Designing a nanobody against the FAD assembly factor SdhE

The problem at this site is how to bring a protein up against a surface of mixed charge. The target, the FAD assembly factor SdhE from Hyphomicrobiales, presents a mostly helical face on which a run of glutamates lies near a pair of arginines and some small nonpolar patches. Covering charged groups costs them water, and a binder has to make up for that loss.

The target sequence is: MTSSQANLETARKRLTWRASHRGTRELDLVVGGFVRARATAMTVGEIAELEELLELPDDLLQAWLTKSAAVPPEQDSALLQDLLSYRP

The starting nanobody, 119 residues long, is: QVQLQESGGGLVQAGGSLRLSCAASGITSDILVMAWYRQTPGKQRERIAIIIIEKGAKYVDSVKGRFTISRDDAKNTMYLQMNSLIPEDTAVYYCNLKTLDGDSIEEFWGRGTQVTVSS

Predicted starting complex, target first:
């Protein structure tokens, strides 16, 4: 399923803004940078997955990035692992 | 306008099964996410199962292996098959839908259906 290219592009732009405005420097750089690096190539499934990821508390995302907590298997995915390994 | 209606809740003994349905009407946009949440009194609503478009289903540990989320696109209906129920599964269950509508992602909720598991 692909919506119109305009709808998909708008969704990518909104996601990119949300990812870049987390409120801490580390999250803005890593999450925002990751999304910006993939923006033009994101599928609708990746957009939806990232939208769900950004609904999680930022302190949980921070804990995963710093490896102070393990990612539960039900939250894990290839996309999340790419994010956690991203280096701005 | 999008409306979600849950059904299939009720009283069941531990070890039993229920199948919840969530019928969606008024869908005019692409569906990105279909999910089931549950809420017990005094706790925050918890997402227990999700289907993300182009991805497989995911579950929280407490229901994995016992619950199965599925969908019937022809009927715009999603399901939650709940097996091996335990009293801790007692909650109000809500279906949740997210769509891509023009320049935004829109979120919709059902009104909830009560599931009660007696010991």
């Amino acid at each position: 399923m692909t919506s119109s290219q305009a709808n998909l592009e708008t969704a990518r732009k909104r996601l990119t803004w949300r990812a870049s405005h987390r409120g801490t420097r580390e999250l803005d750089l890593v999450v925002g940078g990751f999304v910006r690096a993939r923006a033009t190539a994101m599928t609708v499934g990746e957009i939806a997955e990232l939208e769900e990821l950004l609904e999680l508390p930022d302190d949980l995302l921070q804990a995963w990035l710093t490896k102070s907590a393990a990612v539960p298997p039900e939250q894990d995915s290839a996309l999340l692992q790419d994010l956690l390994s991203y280096r701005p | 306008q999008v409306q979600l209606q849950e059904s299939g809740g009720g009283l069941v003994q531990a070890g039993g099964s229920l199948r919840l349905s969530c019928a969606a009407s008024g869908i005019t946009s692409d569906i990105l996410v279909m999910a089931w949440y549950r809420q017990t009194p005094g706790k925050q609503r918890e997402r227990i199962a999700i289907i993300i478009i182009e991805k497989g289903a995911k579950y929280v540990d407490s229901v994995k292996g016992r619950f199965t989320i599925s969908r019937d696109d022809a009927k715009n209906t999603m399901y939650l098959q709940m097996n091996s129920l335990i009293p801790e599964d007692t909650a109000v269950y809500y279906c949740n839908l997210k769509t891509l509508d023009g320049d935004s992602i829109e979120e919709f909720w059902g009104r909830g259906t009560q599931v009660t598991v007696s010991s």

Numbering is sequential along each chain, with no antibody scheme. All structures and binding effects here are computed rather than measured, so they may be mistaken.

In the starting model, the binder's CDR2 lies against target residues T43 to E52, while CDR3 reaches N7, T10, A11, E51 and E52. Target E52 is hemmed in by the binder's V33 and I50 and forms salt bridges with its R47 and K98. Each step edits the best design so far, the template, and is compared with it. Edited positions are always the binder's.

The first step changes L to Y at position 100, in CDR3, where the leucine packs on target N7 and A11. The calculation disfavors it. No reliable pose emerges, so one can only infer that the larger ring fits poorly against this helix. Leucine stays.

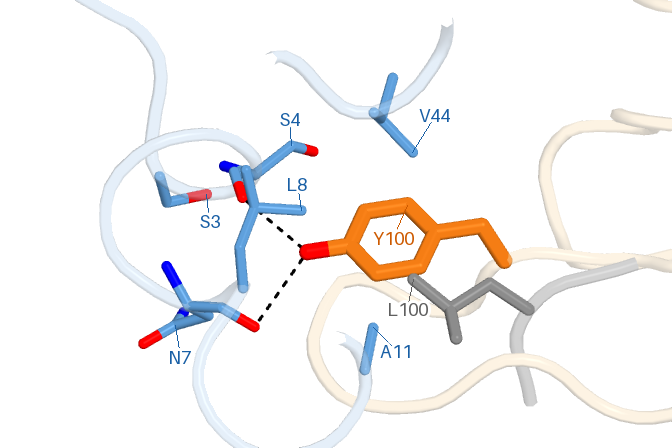
L to Y at position 100 near target N7, L8, A11 and V44, with the old side chain gray, the new one orange and target residues blue. Throughout, dashed lines are the polar contacts of just the one model drawn; some don't hold up in repeat predictions, and the text doesn't count them.

Next is Y to W at position 59, a CDR2 residue that only grazes target E74. This scores below the template and yields no trustworthy complex. So light a contact explains little, though the bulkier ring might disturb the nanobody itself. The edit is dropped.

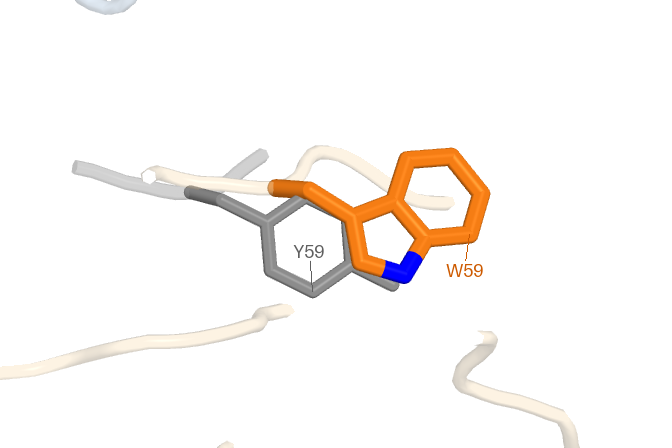
Y to W at position 59, with no target residue near enough to draw.

Step three combines I to P at position 53 with I to F at position 105. The CDR2 isoleucine rests on target V44, and the CDR3 one on target E51. The pair is predicted to weaken binding, and the docking becomes uncertain. Proline could strain the loop or phenylalanine crowd the helices, but the effects cannot be separated. Neither is kept.

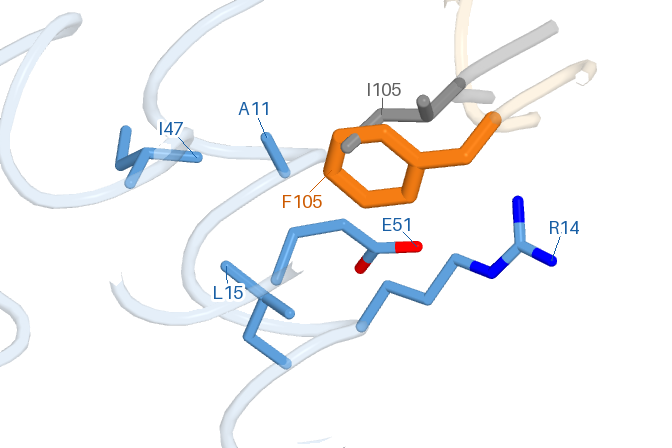
I to F at position 105, beside target A11, R14, L15, I47 and E51.

Step four pairs I to V at position 53 with E to R at position 107. I53 again starts on target V44, while E107, in CDR3, has no lasting target contact. This design is favored by the calculation and becomes the template. V53 still packs on V44, and R107 lies against target E55 in a salt bridge, despite the like charge of target R18 nearby. The binder's V60 also gains packing on target E74, and its D103 pairs with target R14. Reversing a charge beside the glutamates is a plausible cause, but neither edit is tested alone.

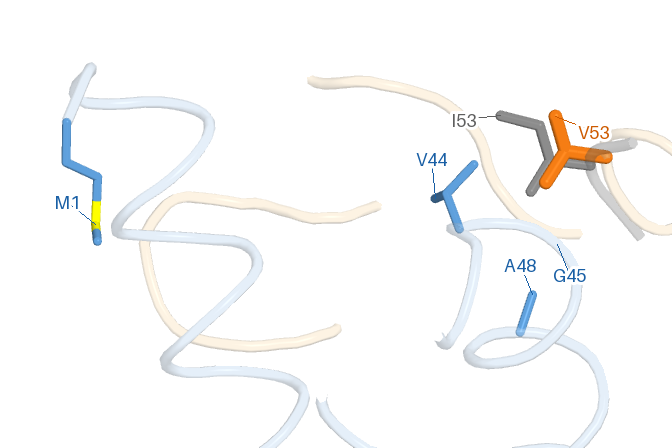
I to V at position 53, with target M1, V44, G45 and A48.

Then comes E to D at position 106, another CDR3 residue without a steady partner. The score is essentially unchanged. The shorter acid finds no partner either, and the binder's D103 loses its bonds to target R14 at no evident cost. The template keeps E106.

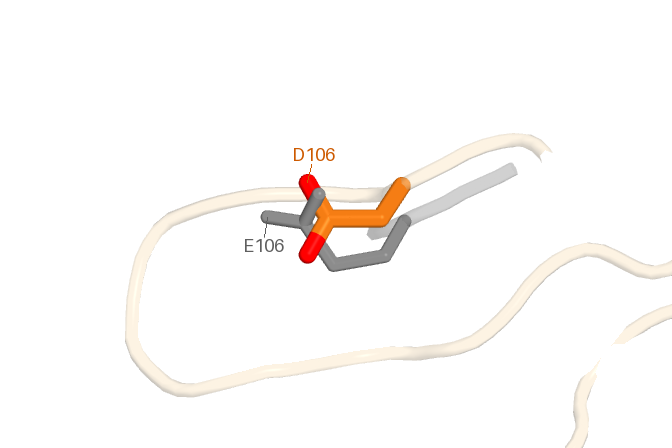
E to D at position 106, too far from the target for any of its residues to appear.

Step six makes K to R at position 98, in CDR3, where the lysine now bridges target E52 and E55. The variant is expected to be a stronger binder and is carried forward. Arginine keeps those partners and adds target E51, probably because its broad guanidinium group can engage several carboxylates at once. Packing shifts elsewhere too, with the binder's L32 gaining target V44 and its D103 leaving target T10 and R14.

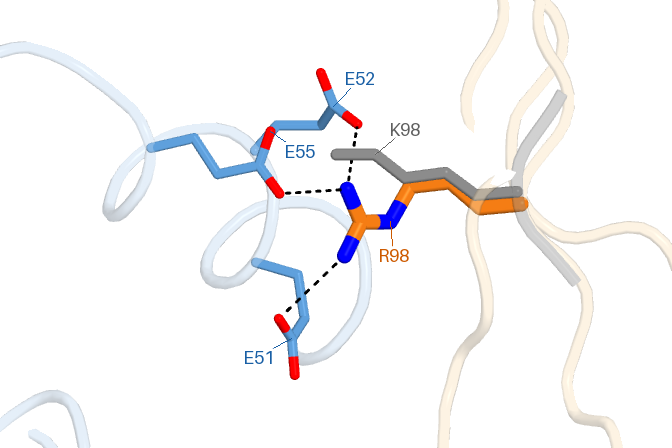
K to R at position 98, among target E51, E52 and E55.

In CDR2, I to A at position 52 shortens a side chain that packs on target G45 and E49. It scores far below the template, with no dependable pose. Glycine leaves an exposed stretch of helix that isoleucine can cover, and a lone methyl group presumably falls short. Isoleucine is retained.

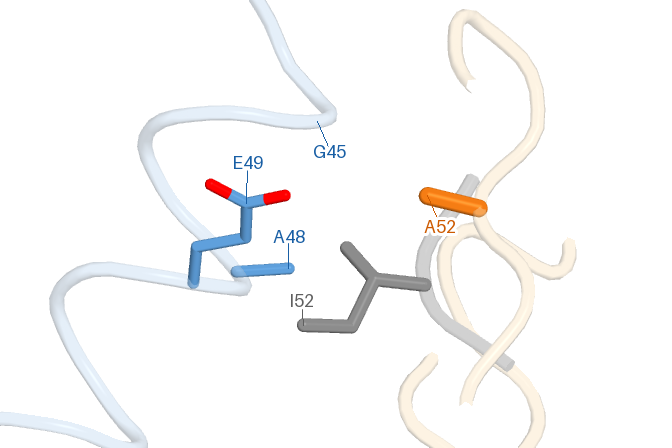
I to A at position 52, facing target G45, A48 and E49.

Step eight is K to D at position 55, also in CDR2. The lysine lies on target G45 and E49 and forms a salt bridge with the latter. The edit is computed to be strongly unfavorable and is discarded. There is no convincing complex to inspect, but an acid here would trade attraction for repulsion.

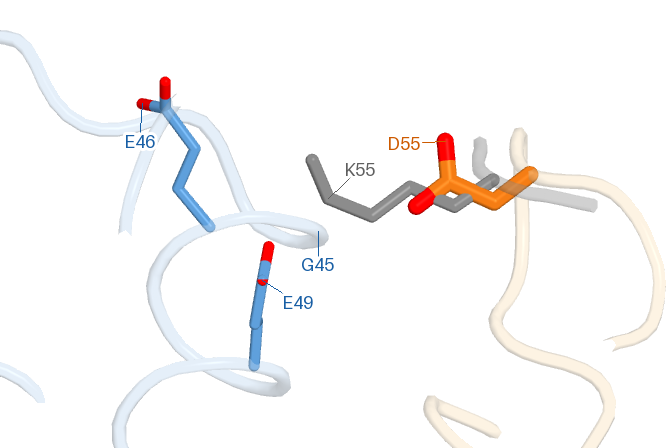
K to D at position 55, laid onto the template's pose beside target G45, E46 and E49.

K to G at position 55 removes that same side chain from target G45 and E49 without adding a charge. This is predicted to weaken binding greatly, again without a settled pose, so K55 remains. Repulsion alone cannot account for both variants. The lysine's salt bridge and packing probably matter in themselves, although glycine may also loosen the loop.

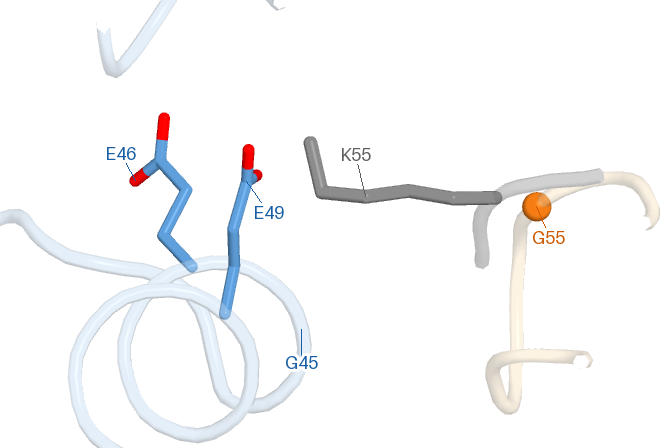
K to G at position 55, laid onto the template's pose near target G45, E46 and E49.

Step ten tries Y to H at position 59, where tyrosine skims target E74. It scores level with the template and is not adopted. Histidine makes the same faint contact, suggesting that a smaller aromatic ring can do tyrosine's job.

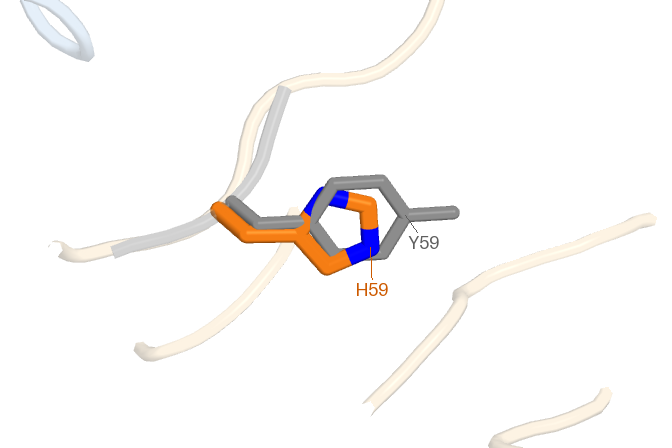
Y to H at position 59, with no target residue within drawing range.

Step eleven is I to R at position 105, where isoleucine now packs on target A11 and E51. The variant scores above the template and replaces it. Its own contacts do not explain why, since R105 gives up that packing and sits near the like charge of target R18. The benefit may be indirect: the binder's R98 now packs on target E51, I52 moves from target G45 to A48, and the backbone of L100 hydrogen-bonds to target R14.

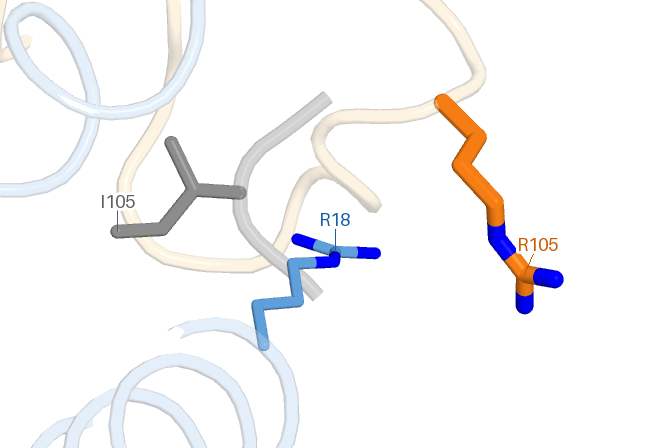
I to R at position 105 near target R18, with the old binder laid onto the new pose.

On this template, E to D at position 106 is tried again, the glutamate still lacking a stable contact. The calculation is indifferent. Aspartate remains unpaired, and although the binder's R105 moves away from target R18, no advantage follows. E106 stays.

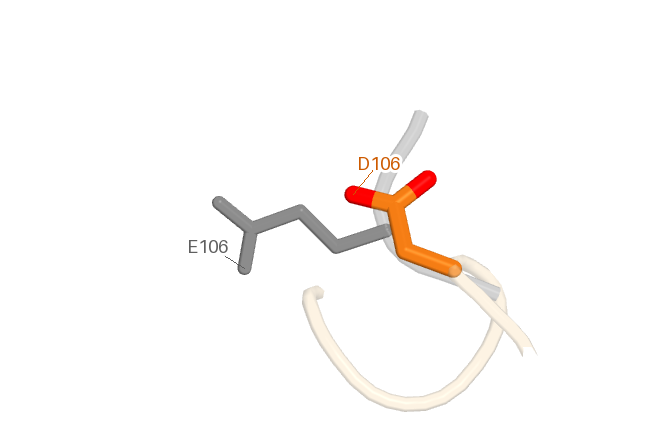
E to D at position 106 in the R105 background, with no target residue close enough to show.

Step thirteen makes L to W at position 100. The leucine packs on target N7, and its backbone bonds to target R14. The variant is expected to be a much weaker binder and is set aside. Tryptophan actually touches more of the target, spanning N7, L8, A11 and V44, but the backbone bonds from binder positions 100 and 102 to R14 disappear, as does the salt bridge from binder D103 to target R18. Taken with the tyrosine result, this suggests that a large ring displaces CDR3.

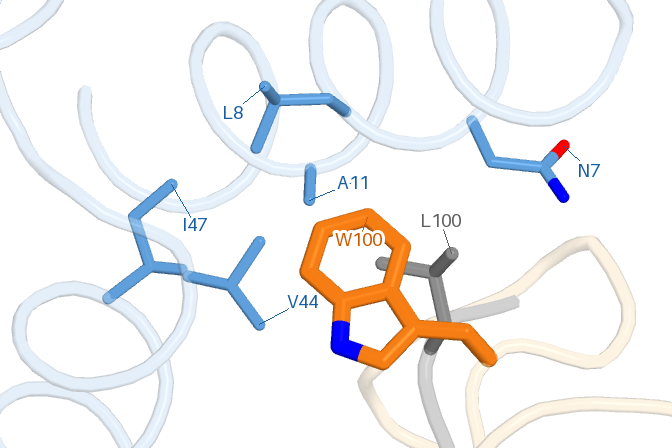
L to W at position 100, amid target N7, L8, A11, V44 and I47.

Next door, T to V at position 99 swaps a hydroxyl for a methyl on a residue with no consistent target contact. The edit is computed to be favorable and joins the template. Valine makes no steady contact either, but the binder's E106 now packs on target R14 and forms salt bridges with R14 and R18, while some packing by binder L32, I52 and K55 is lost. The likely explanation is a change in how CDR3 sits.

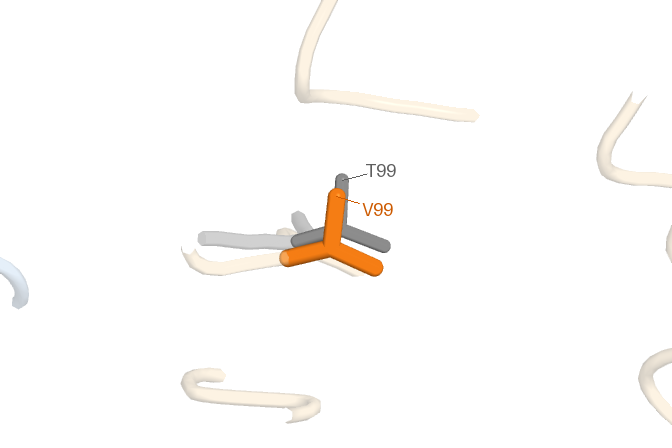
T to V at position 99, with no target residue near enough to be included.

Step fifteen is E to V at position 54, in CDR2. The glutamate hydrogen-bonds to target T43 and to the backbone of target G45, on which it also packs. The calculation strongly disfavors the edit, and E54 is kept. Valine only brushes G45 and cannot make those bonds. The carboxylate probably caps the start of the target helix, where exposed backbone amides welcome a negative charge.

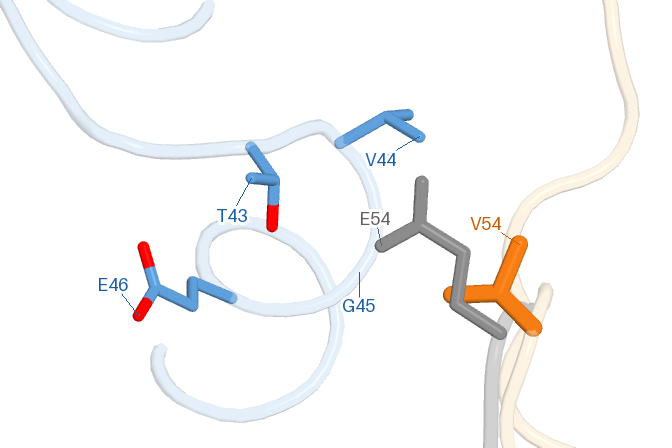
E to V at position 54, next to target T43, V44, G45 and E46.

Step sixteen makes Y to N at position 59, where the tyrosine is still at the fringe of target E74. This is predicted to weaken binding, so tyrosine stays. Asparagine keeps the marginal contact, while the binder's K55 shifts its packing from target E49 to E46. With histidine tolerated and tryptophan disfavored, a ring of moderate size may help support CDR2.

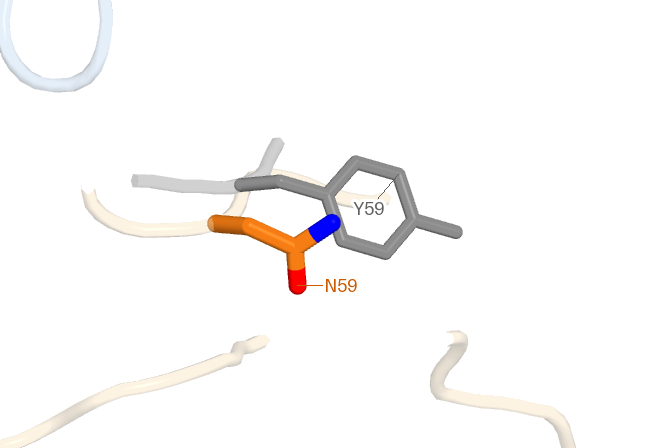
Y to N at position 59, with no target residue in range to be drawn.

The best design overall is the template from step fourteen. It carries V53, R98, V99, R105 and R107, scores far above the starting nanobody, and has a confidently predicted interface.

Its sequence is: QVQLQESGGGLVQAGGSLRLSCAASGITSDILVMAWYRQTPGKQRERIAIIIVEKGAKYVDSVKGRFTISRDDAKNTMYLQMNSLIPEDTAVYYCNLRVLDGDSRERFWGRGTQVTVSS

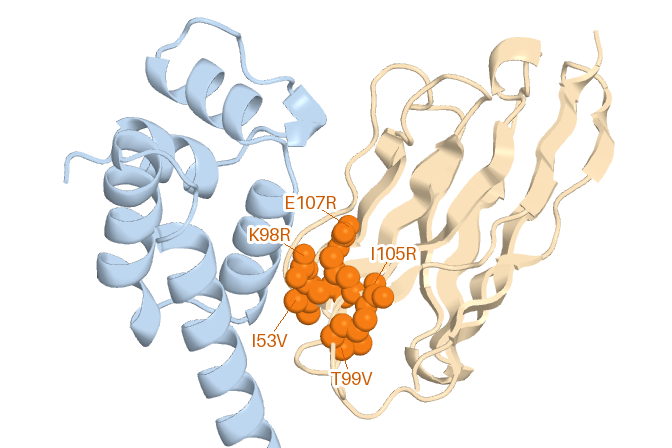
The whole final complex, with the target pale blue, the binder pale orange and the side chains that differ from the start as orange spheres.

What the predictions favor against this target is positive charge placed on its glutamates. Binder R98 serves target E51, E52 and E55, R107 and R47 reinforce that cluster, and K55 pairs with target E49. Acids have their own places: binder E54 bonds to target T43 and G45, and E106 meets target R14 and R18, though aspartate did equally well there before those bridges formed. Around these charges, the models favor aliphatic packing, with binder V33 and I50 on target E52, I52 on E49, V53 on V44 and L100 on N7. They also prefer valine at binder position 99 and arginine at 105, apparently for indirect reasons, and accept tyrosine or histidine at 59. They argue against large rings at 100, trimming I52, removing or reversing the charge at 55, a nonpolar replacement for E54, and tryptophan or asparagine at 59.